Nanobody design against the transcriptional regulatory protein PhoP

Target, PhoP from Microcella alkaliphila: MREGFDSAATITMSAVEPPTPVRLDLSRHAVVRGHTVIPLSVREVEALALLAAEPGRVVRRSELTTAIWGDDPPSGARALDMVIRRIREKLGPGGDAIRSVRGAGFVLVSHPSLEVTARPA

Starting nanobody (VHH): QVQLQESGGGLVQAGGSLRLSCAASGSIGEIHLATWYRQAPGKQREWVATMSRYGAKLYASSVEGRFTLSRDNAKNTVYLQMNSLKPEDTAVYYCNLFLGGAFYWGQGTQVTVSS

Modelled complex:
């Protein structure tokens, strides 16, 4: 007497779908992951538009803060760091594409977890 | 309903200047971002310059020092002053505005720089 277990043991082995890159879609004001759409705030759109304009170009902290708040940012430099943190959280693994450059600002670099479609069609 | 009108393109000799205009009509909001892109025949569209509502200005390295953004808020118009033009600046230039929570595009204006 013997039983084969032809169980649904495949449940845990269900093919782990390769991570789909998170798509930054500024035209839709959103981060898109598969079928999920995560909206961006106006300030997040403004920051990302500057960072994505020329990937690899360091955007200075003053350029970002002036763009978003002019000469009067709330809470000074902390306000920008909070915007960047929220963007990174929305990008998930793709958030690593936004690099801090100490003493200078931020840069958007190529990253396997991030696809950028912010450019016009 | 927002509409964009680009103007100011044309034919100019190398070393010359042009001023592009991008006027928004029908808008009910402030321009938060104004961006110029350009596309040469057979090439991908490339970023040229961006200006925020507070006057922060960023330029592509290929145009920095030669191109200057400005705006006239009363006319809801953004300008791109292009000096010291080179044949490689030849392209269709597109204005892109972020206002009222959405992005809007112009139809493009041709700039041709002859040697």
């Amino acid at each position: 007497m013997r039983e084969g277990f032809d169980s649904a043991a495949t449940i845990t082995m269900s093919a782990v779908e390769p991570p789909t890159p998170v798509r930054l879609d500024l035209s839709r004001h959103a981060v898109v992951r598969g079928h999920t759409v995560i909206p961006l705030s106006v300030r997040e759109v403004e920051a990302l538009a500057l960072l994505a304009a020329e990937p690899g170009r360091v955007v200075r902290r003053s350029e970002l803060t002036t763009a978003i708040w002019g000469d009067d940012p709330p809470s000074g430099a902390r306000a920008l760091d909070m915007v960047i943190r929220r963007i990174r959280e929305k990008l998930g693994p793709g958030g690593d594409a936004i690099r801090s450059v100490r003493g200078a600002g931020f840069v958007l670099v190529s990253h396997p977890s991030l696809e950028v479609t912010a450019r016009p069609a | 309903q927002v509409q964009l009108q680009e103007s100011g393109g044309g034919l100019v000799q190398a070393g010359g200047s042009l001023r592009l205009s991008c006027a928004a009509s029908g808008s009910i909001g402030e321009i938060h971002l104004a961006t110029w892109y350009r596309q040469a025949p057979g090439k991908q569209r490339e970023w040229v310059a961006t200006m925020s509502r507070y006057g922060a200005k960023l330029y592509a390295s290929s145009v920095e020092g030669r191109f200057t953004l400005s705006r006239d808020n009363a006319k809801n118009t953004v300008y791109l002053q292009m000096n010291s033009l080179k044949p490689e600046d030849t392209a269709v230039y597109y204005c892109n505005l972020f206002l009222g929570g959405a992005f809007y595009w112009g139809q493009g204006t041709q700039v041709t720089v002859s040697s």

The site is a largely helical surface of PhoP, where nonpolar Val45, Leu50 and Ala67 lie among the acids Glu46 and Glu63. The nanobody's CDR1 meets target Glu46, CDR2 covers target Leu50 and much of the stretch from Glu63 to Gly70, and CDR3 lies against target Leu26, Ser27, Val45 and the strand residue His29. Residues are numbered sequentially along each chain, with no antibody numbering scheme. All structures here are predictions, and every binding outcome is inferred from them without measurement.

Each variant is built on and compared with the baseline, meaning the best design so far, initially the starting nanobody. Changes carry forward only when a variant becomes the baseline.

With Y59L and F98L, the modelled interface deteriorates. In CDR3, Phe98 rests against target His29 and Val45, whereas the smaller leucine keeps only His29. In CDR2, Tyr59 grazes target Arg57, and its replacement has no steady partner. Reduced cover of Val45 may contribute, but the two changes cannot be separated.

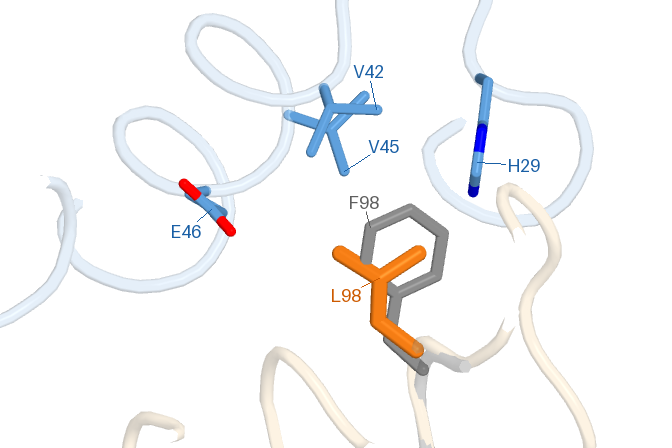
F98L beside target His29, Val42, Val45 and Glu46, with the old side chain in gray, the new one in orange and target residues in blue. Only one of the repeated predictions is pictured each time, with dashes for its possible hydrogen bonds; the text counts only contacts that most of the models share.

H32R with L33F has a strongly negative predicted effect. In CDR1, His32 hydrogen-bonds to target Glu46, while the arginine only skims Val42 and Glu46. Next door, Phe33 keeps the leucine's contact with target Glu46 and adds Ala49. Enlarging both neighbours at once may prevent a good polar contact with the acid.

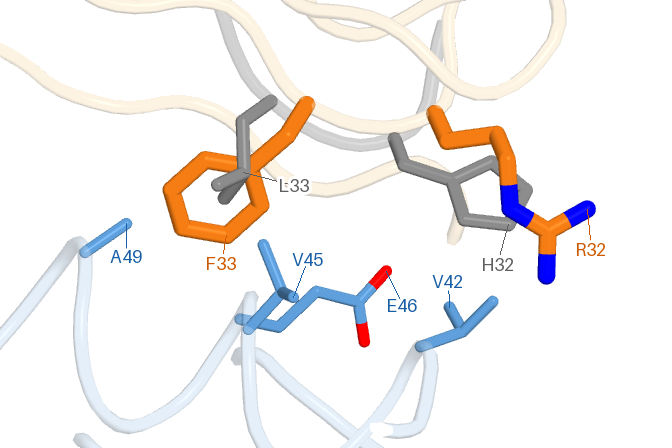
L33F and H32R with target Val42, Val45, Glu46 and Ala49.

The variant carrying Y54K and F103Y is predicted to bind much more weakly. In CDR2, Lys54 retains the tyrosine's contacts with target Trp69 and Gly70 but loses Ile68. In CDR3, Tyr103 keeps target Ser27 and His29 but leaves Leu26 and Val45, perhaps because its hydroxyl suits these nonpolar residues poorly. The hydrogen bond from binder His32 to target Glu46 also disappears.

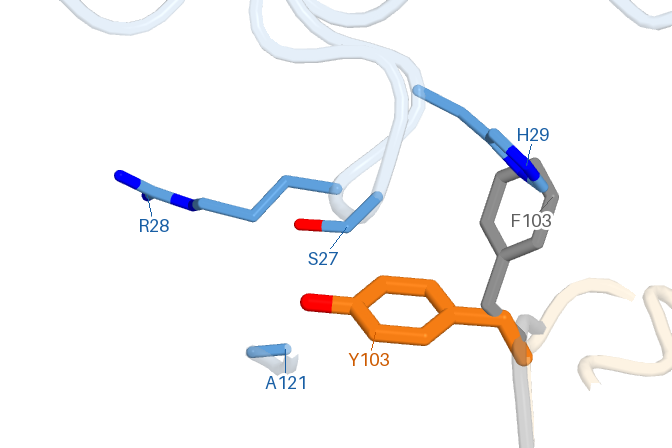
F103Y near target Ser27, Arg28 and His29, with the old binder laid onto the new pose.

Combining H32R with Y54H improves the modelled interface. Arg32 lies against target Val42 and replaces the histidine's hydrogen bond to Glu46 with a salt bridge, a natural pairing for a long, positive side chain. His54 preserves the packing on target Trp69 and Gly70 and hydrogen-bonds to the Ile68 backbone. Either change could be responsible, and both enter the baseline. The bridge is absent when Arg32 accompanies Phe33, which suggests that it depends on the neighbouring residue.

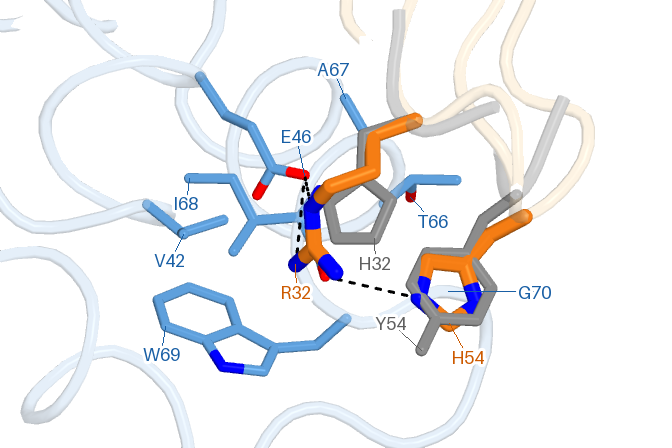
Y54H and H32R with target Val42, Glu46, Ile68, Trp69 and Gly70.

F98K alone makes the modelled interface deteriorate sharply. In this baseline, binder Phe98 covers target His29, Val45 and Glu46. With lysine, the nanobody cannot be placed reliably, so there are no new contacts to interpret. The position probably needs nonpolar bulk more than a charge, despite the nearby acid.

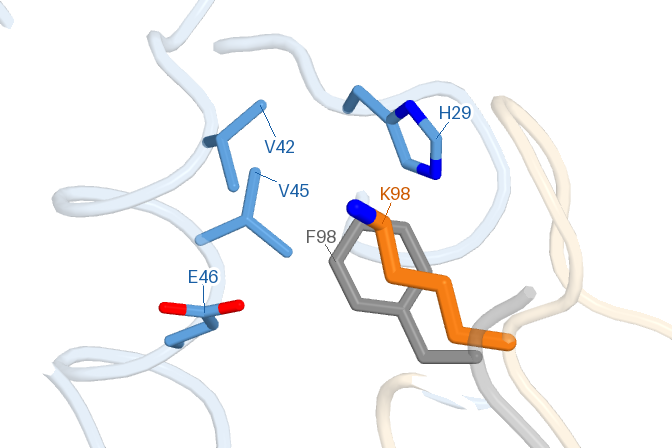
F98K with target His29, Val42, Val45 and Glu46.

For T50G and S52D, the predicted effect is strongly negative. In the baseline's CDR2, Thr50 touches target Leu50, and Ser52 sits against target Ala67 and hydrogen-bonds to its backbone. The variant has no dependable docked position. Glycine removes a side chain and aspartate brings a charge close to the target backbone, and either could be costly.

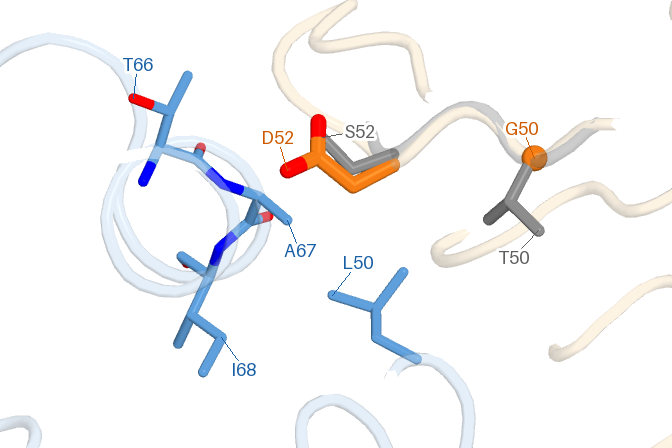
S52D and T50G near target Leu50, Thr66 and Ala67, with the variant laid onto the earlier design's pose.

With F103L, the nanobody is predicted to bind more weakly. Binder Phe103 contacts target Leu26, His29 and Val45. Leucine loses Val45 but picks up Ser27 and a backbone hydrogen bond to His29. It may fill the space less well than the ring, although this mixed exchange does not clearly explain the result.

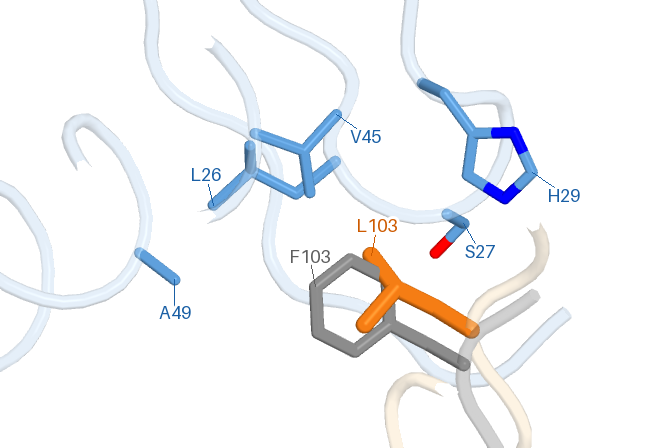
F103L with target Leu26, Ser27, His29 and Val45.

The modelled interface deteriorates greatly with R32V and T50E. Val32 cannot form the arginine's salt bridge and hardly reaches target Glu46. Where binder Thr50 meets target Leu50, the new glutamate sits close to target Glu63, putting like charges together. The nanobody shifts, with its framework Arg45 bridging to target Glu54 and its Trp47 leaving Ala53 and Glu54 and reaching Arg60. Lost attraction and added repulsion are both plausible causes.

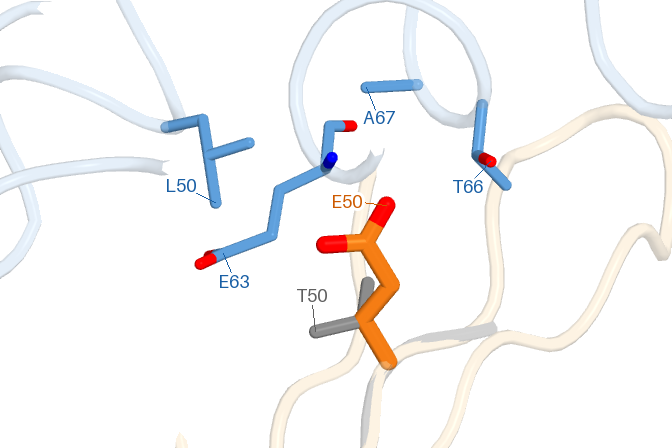
T50E near target Leu50, Glu63 and Ala67, with the old binder laid onto the new pose.

F98L together with G101R has a roughly neutral predicted effect, and the baseline stands. Leu98 only brushes target His29, Val45 and Glu46, all of which the phenylalanine presses against. Arg101 keeps the glycine's backbone hydrogen bond to target His29 and adds contact with Val42. A gain in one part of CDR3 may offset a loss in another.

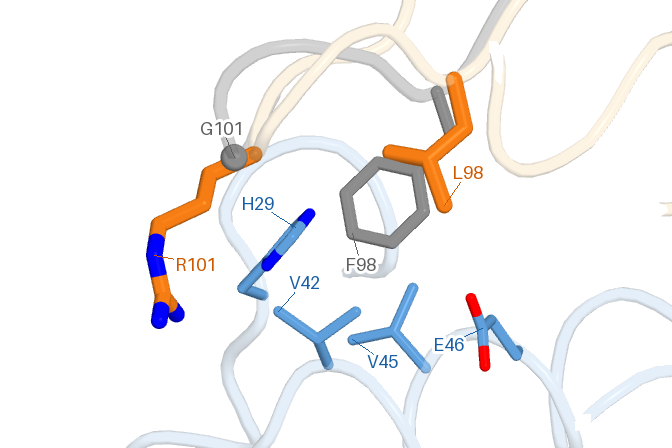
F98L and G101R with target His29, Val42, Val45 and Glu46.

The A56L variant is predicted to bind more tightly and becomes the baseline. In CDR2, Ala56 touches target Thr66 and Ala67, and leucine extends this patch to Glu63. Elsewhere, binder Leu33 gains target Leu50, binder Ser52 loses its hydrogen bond, and binder Arg45 approaches the similarly charged target Arg119. Fuller nonpolar cover of the helix appears to outweigh those drawbacks.

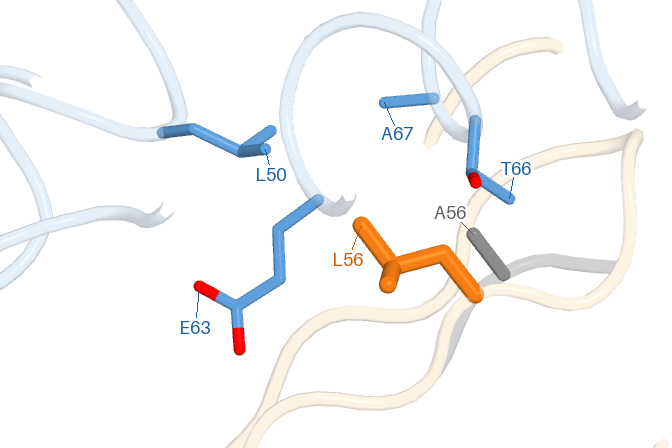
A56L with target Leu50, Glu63, Thr66 and Ala67.

Pairing L56F with F98L gives a strongly negative predicted effect. Phe56 keeps the leucine's partners and adds target Leu50, while Leu98 trades the ring's packing on target Val42, Val45 and Glu46 for glancing contacts. Binder Arg53 also comes near target Arg43, and binder Leu58 loses target Glu63. Crowding at 56, a poorly filled space at 98, or both could account for the decline.

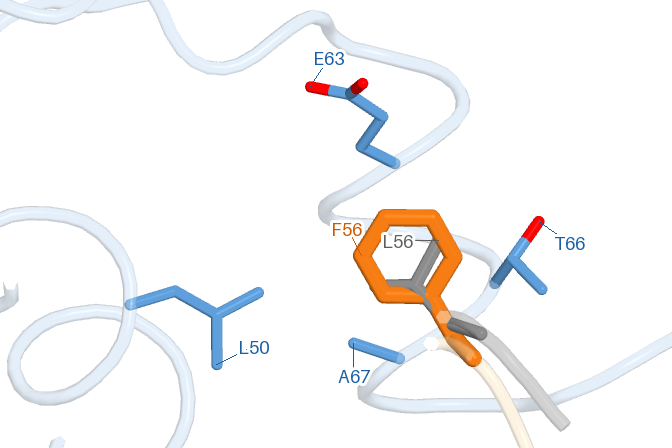
L56F with target Leu50, Glu63, Thr66 and Ala67.

With S52P and R53H, the design is predicted to bind far more weakly. Binder Ser52 rests on target Ala67, and binder Arg53 only just reaches Ile68. The variant yields no trustworthy arrangement of the complex. Proline restricts the backbone and may distort CDR2, though the histidine could also contribute.

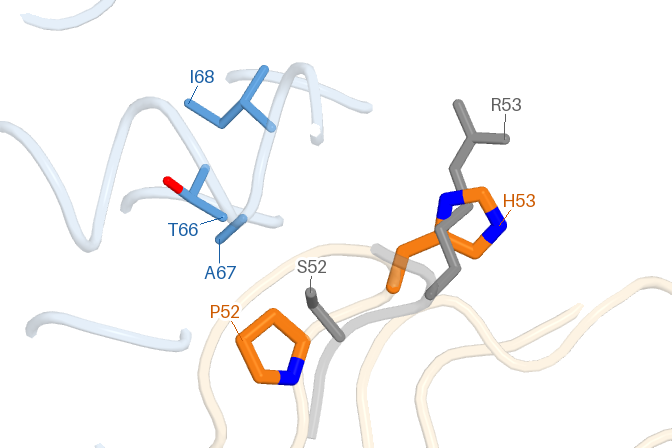
S52P and R53H with target Thr66, Ala67 and Ile68.

The predicted effect of L56T is negative. Threonine hydrogen-bonds to the backbone of target Glu63 and Ala67 but gives up the leucine's contact with Thr66. Binder Leu33 also loses target Leu50, and binder Trp47 loses target Arg57. Leucine's nonpolar fit seems to be worth more here than the added hydrogen bonds.

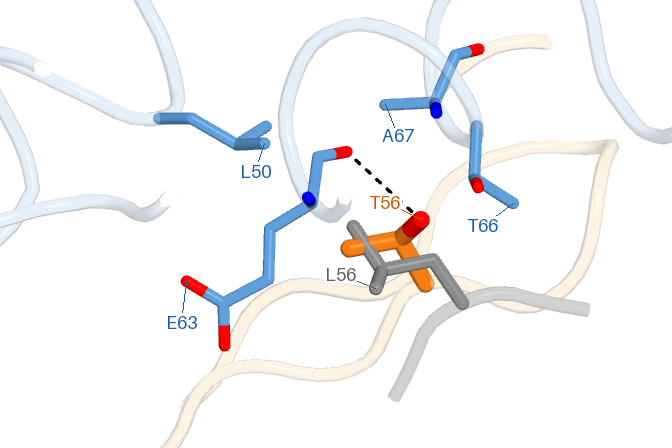
L56T with target Leu50, Glu63, Thr66 and Ala67.

S52R causes the modelled interface to deteriorate severely. The small binder serine fits against target Ala67, whereas the arginine variant cannot be docked with confidence. There is probably too little room for a long, charged side chain so close to the helix.

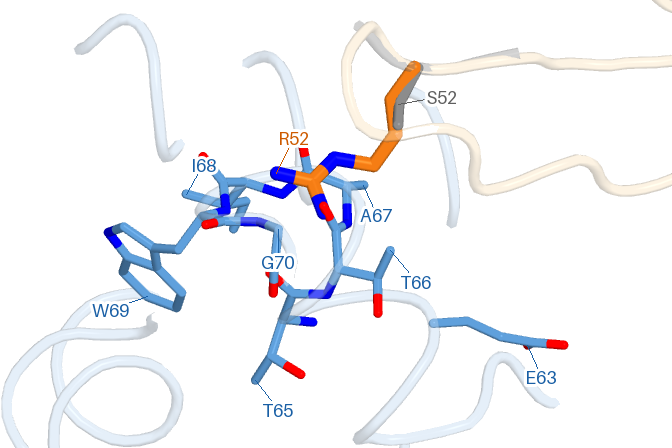
S52R near target Glu63, Thr66, Ala67 and Ile68, with the variant laid onto the earlier design's pose.

A102R with F103M has a positive predicted effect, and both changes join the baseline. Arg102 lies against target His29, which alanine scarcely reaches. Met103 gives up the phenylalanine's contacts with target Leu26 and Val45, but touches Ser27 and His29 and makes a backbone hydrogen bond to His29, while binder Gly101 loses its own. In the framework, Trp105 gains a hydrogen bond to target Ser27, and Gly106 gains a backbone hydrogen bond to target Arg119. The benefit may come from this whole segment settling differently, and neither change can be credited alone.

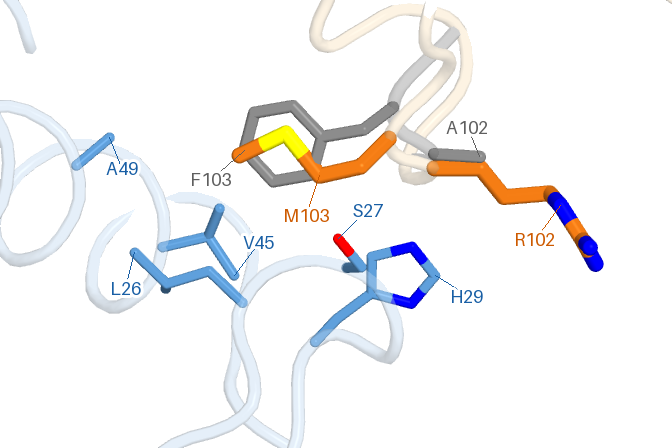
F103M and A102R with target Leu26, Ser27, His29 and Val45.

A nanobody with L33M and L58H is predicted to bind much more weakly. Both original leucines touch target Leu50, and neither replacement does. Met33 retains only target Glu46, while His58 in CDR2 stays against target Glu63 and hydrogen-bonds to it. Binder Tyr94 and Gly106 also lose target Arg119. Uncovering nonpolar Leu50 may cost more than the new bond returns.

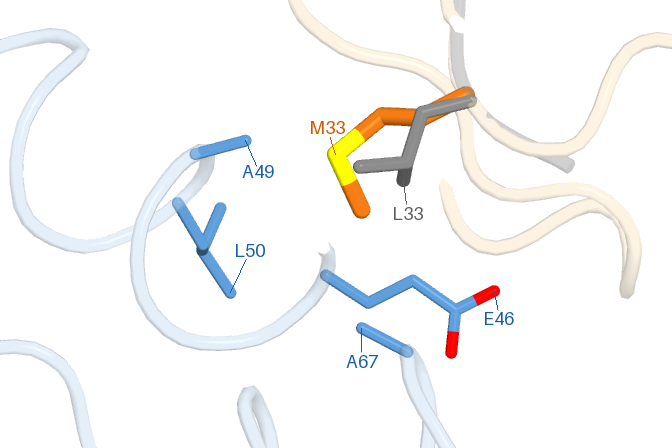
L33M with target Glu46, Ala49, Leu50 and Ala67.

For S52V with F98E, the predicted effect is strongly negative. In the baseline, binder Ser52 meets target Ala67 and binder Phe98 covers target Val42, Val45 and Glu46, but no reliable pose emerges for the variant. Glutamate would put a negative charge beside an acid and nonpolar valines, while a branched side chain might crowd position 52.

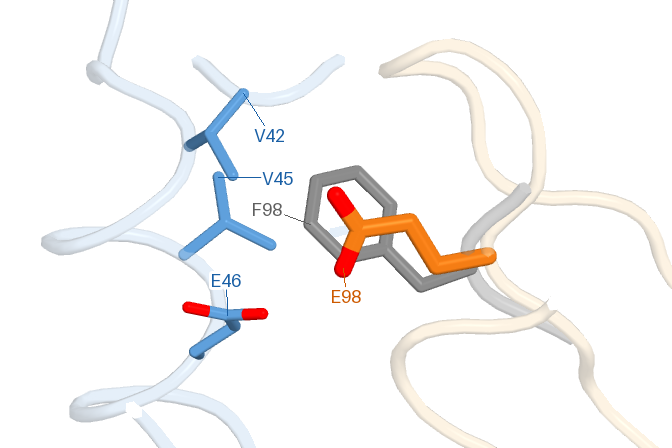
F98E near target Val42, Val45 and Glu46, with the variant laid onto the earlier design's pose.

The modelled interface deteriorates sharply with R32K and L56Q. Binder Arg32 bridges to target Glu46 and touches Val42, and binder Leu56 covers target Glu63, Thr66 and Ala67. The variant's placement is too uncertain to assign contacts. Lysine keeps the charge but has less reach, and glutamine makes a nonpolar side chain polar, so either may be at fault.

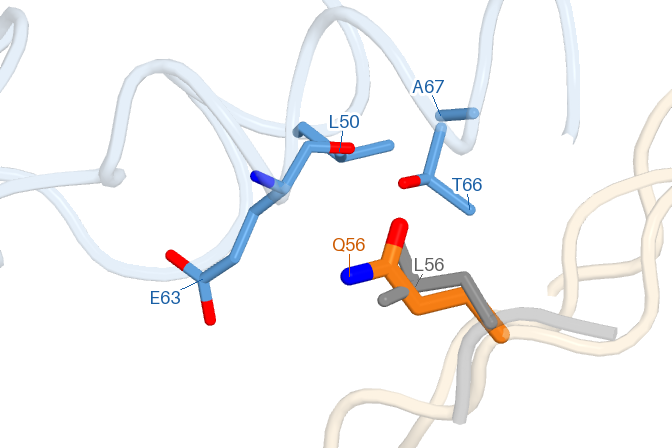
L56Q with target Leu50, Glu63, Thr66 and Ala67.

With L33F and R102Q, the design is predicted to bind far more weakly. Phe33 keeps the leucine's contacts with target Glu46 and Leu50 and adds Ala49 and Ala67, while Gln102 touches target His29 as the arginine does. These contacts do not explain the decline. Both variants containing Phe33 fare badly, which hints at excess bulk, but each carries a second change.

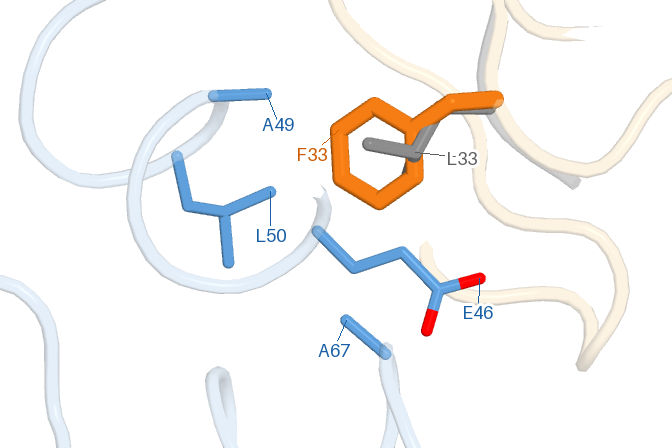
L33F with target Glu46, Ala49, Leu50 and Ala67.

The best design overall carries H32R, Y54H, A56L, A102R and F103M. It is predicted to bind much more tightly than the starting nanobody, and its interface is modelled with confidence.

Final nanobody: QVQLQESGGGLVQAGGSLRLSCAASGSIGEIRLATWYRQAPGKQREWVATMSRHGLKLYASSVEGRFTLSRDNAKNTVYLQMNSLKPEDTAVYYCNLFLGGRMYWGQGTQVTVSS

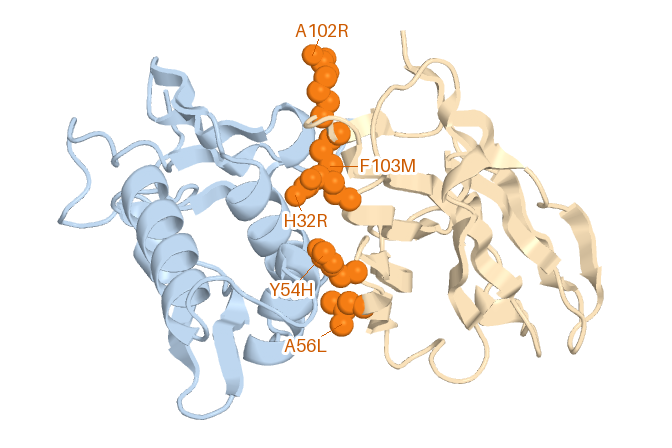
The whole final complex, with PhoP in pale blue, the nanobody in pale orange and the side chains that differ from the start as orange spheres.

Against this surface of PhoP, the predictions favor well-fitted nonpolar side chains supported by selected polar contacts. Binder Phe98 covers target Val42 and Val45, leucines at binder 33 and 58 share target Leu50, and binder Leu56 lies along the helix from Glu63 to Ala67, where it outperforms both alanine and threonine. Binder position 52 does best as a small serine.

The favored polar contacts are a salt bridge from binder Arg32 to target Glu46 and a hydrogen bond from binder His54 to the target Ile68 backbone. Binder Arg102 and Met103 engage target His29. These four residues arrive in pairs, so their individual worth is uncertain. The framework extends the interface, with Trp47 against target Ala53, Glu54 and Arg57, and with Tyr94, Trp105 and Gly106 around target Arg119.

The predictions argue most directly against lysine at binder 98, arginine at 52 and leucine at 103. Paired changes also caution against acids at binder 50, 52 or 98, phenylalanine at 33 or 56, and uncovering target Leu50. An added hydrogen bond or contact does not by itself signal tighter predicted binding, particularly when existing packing is lost with it.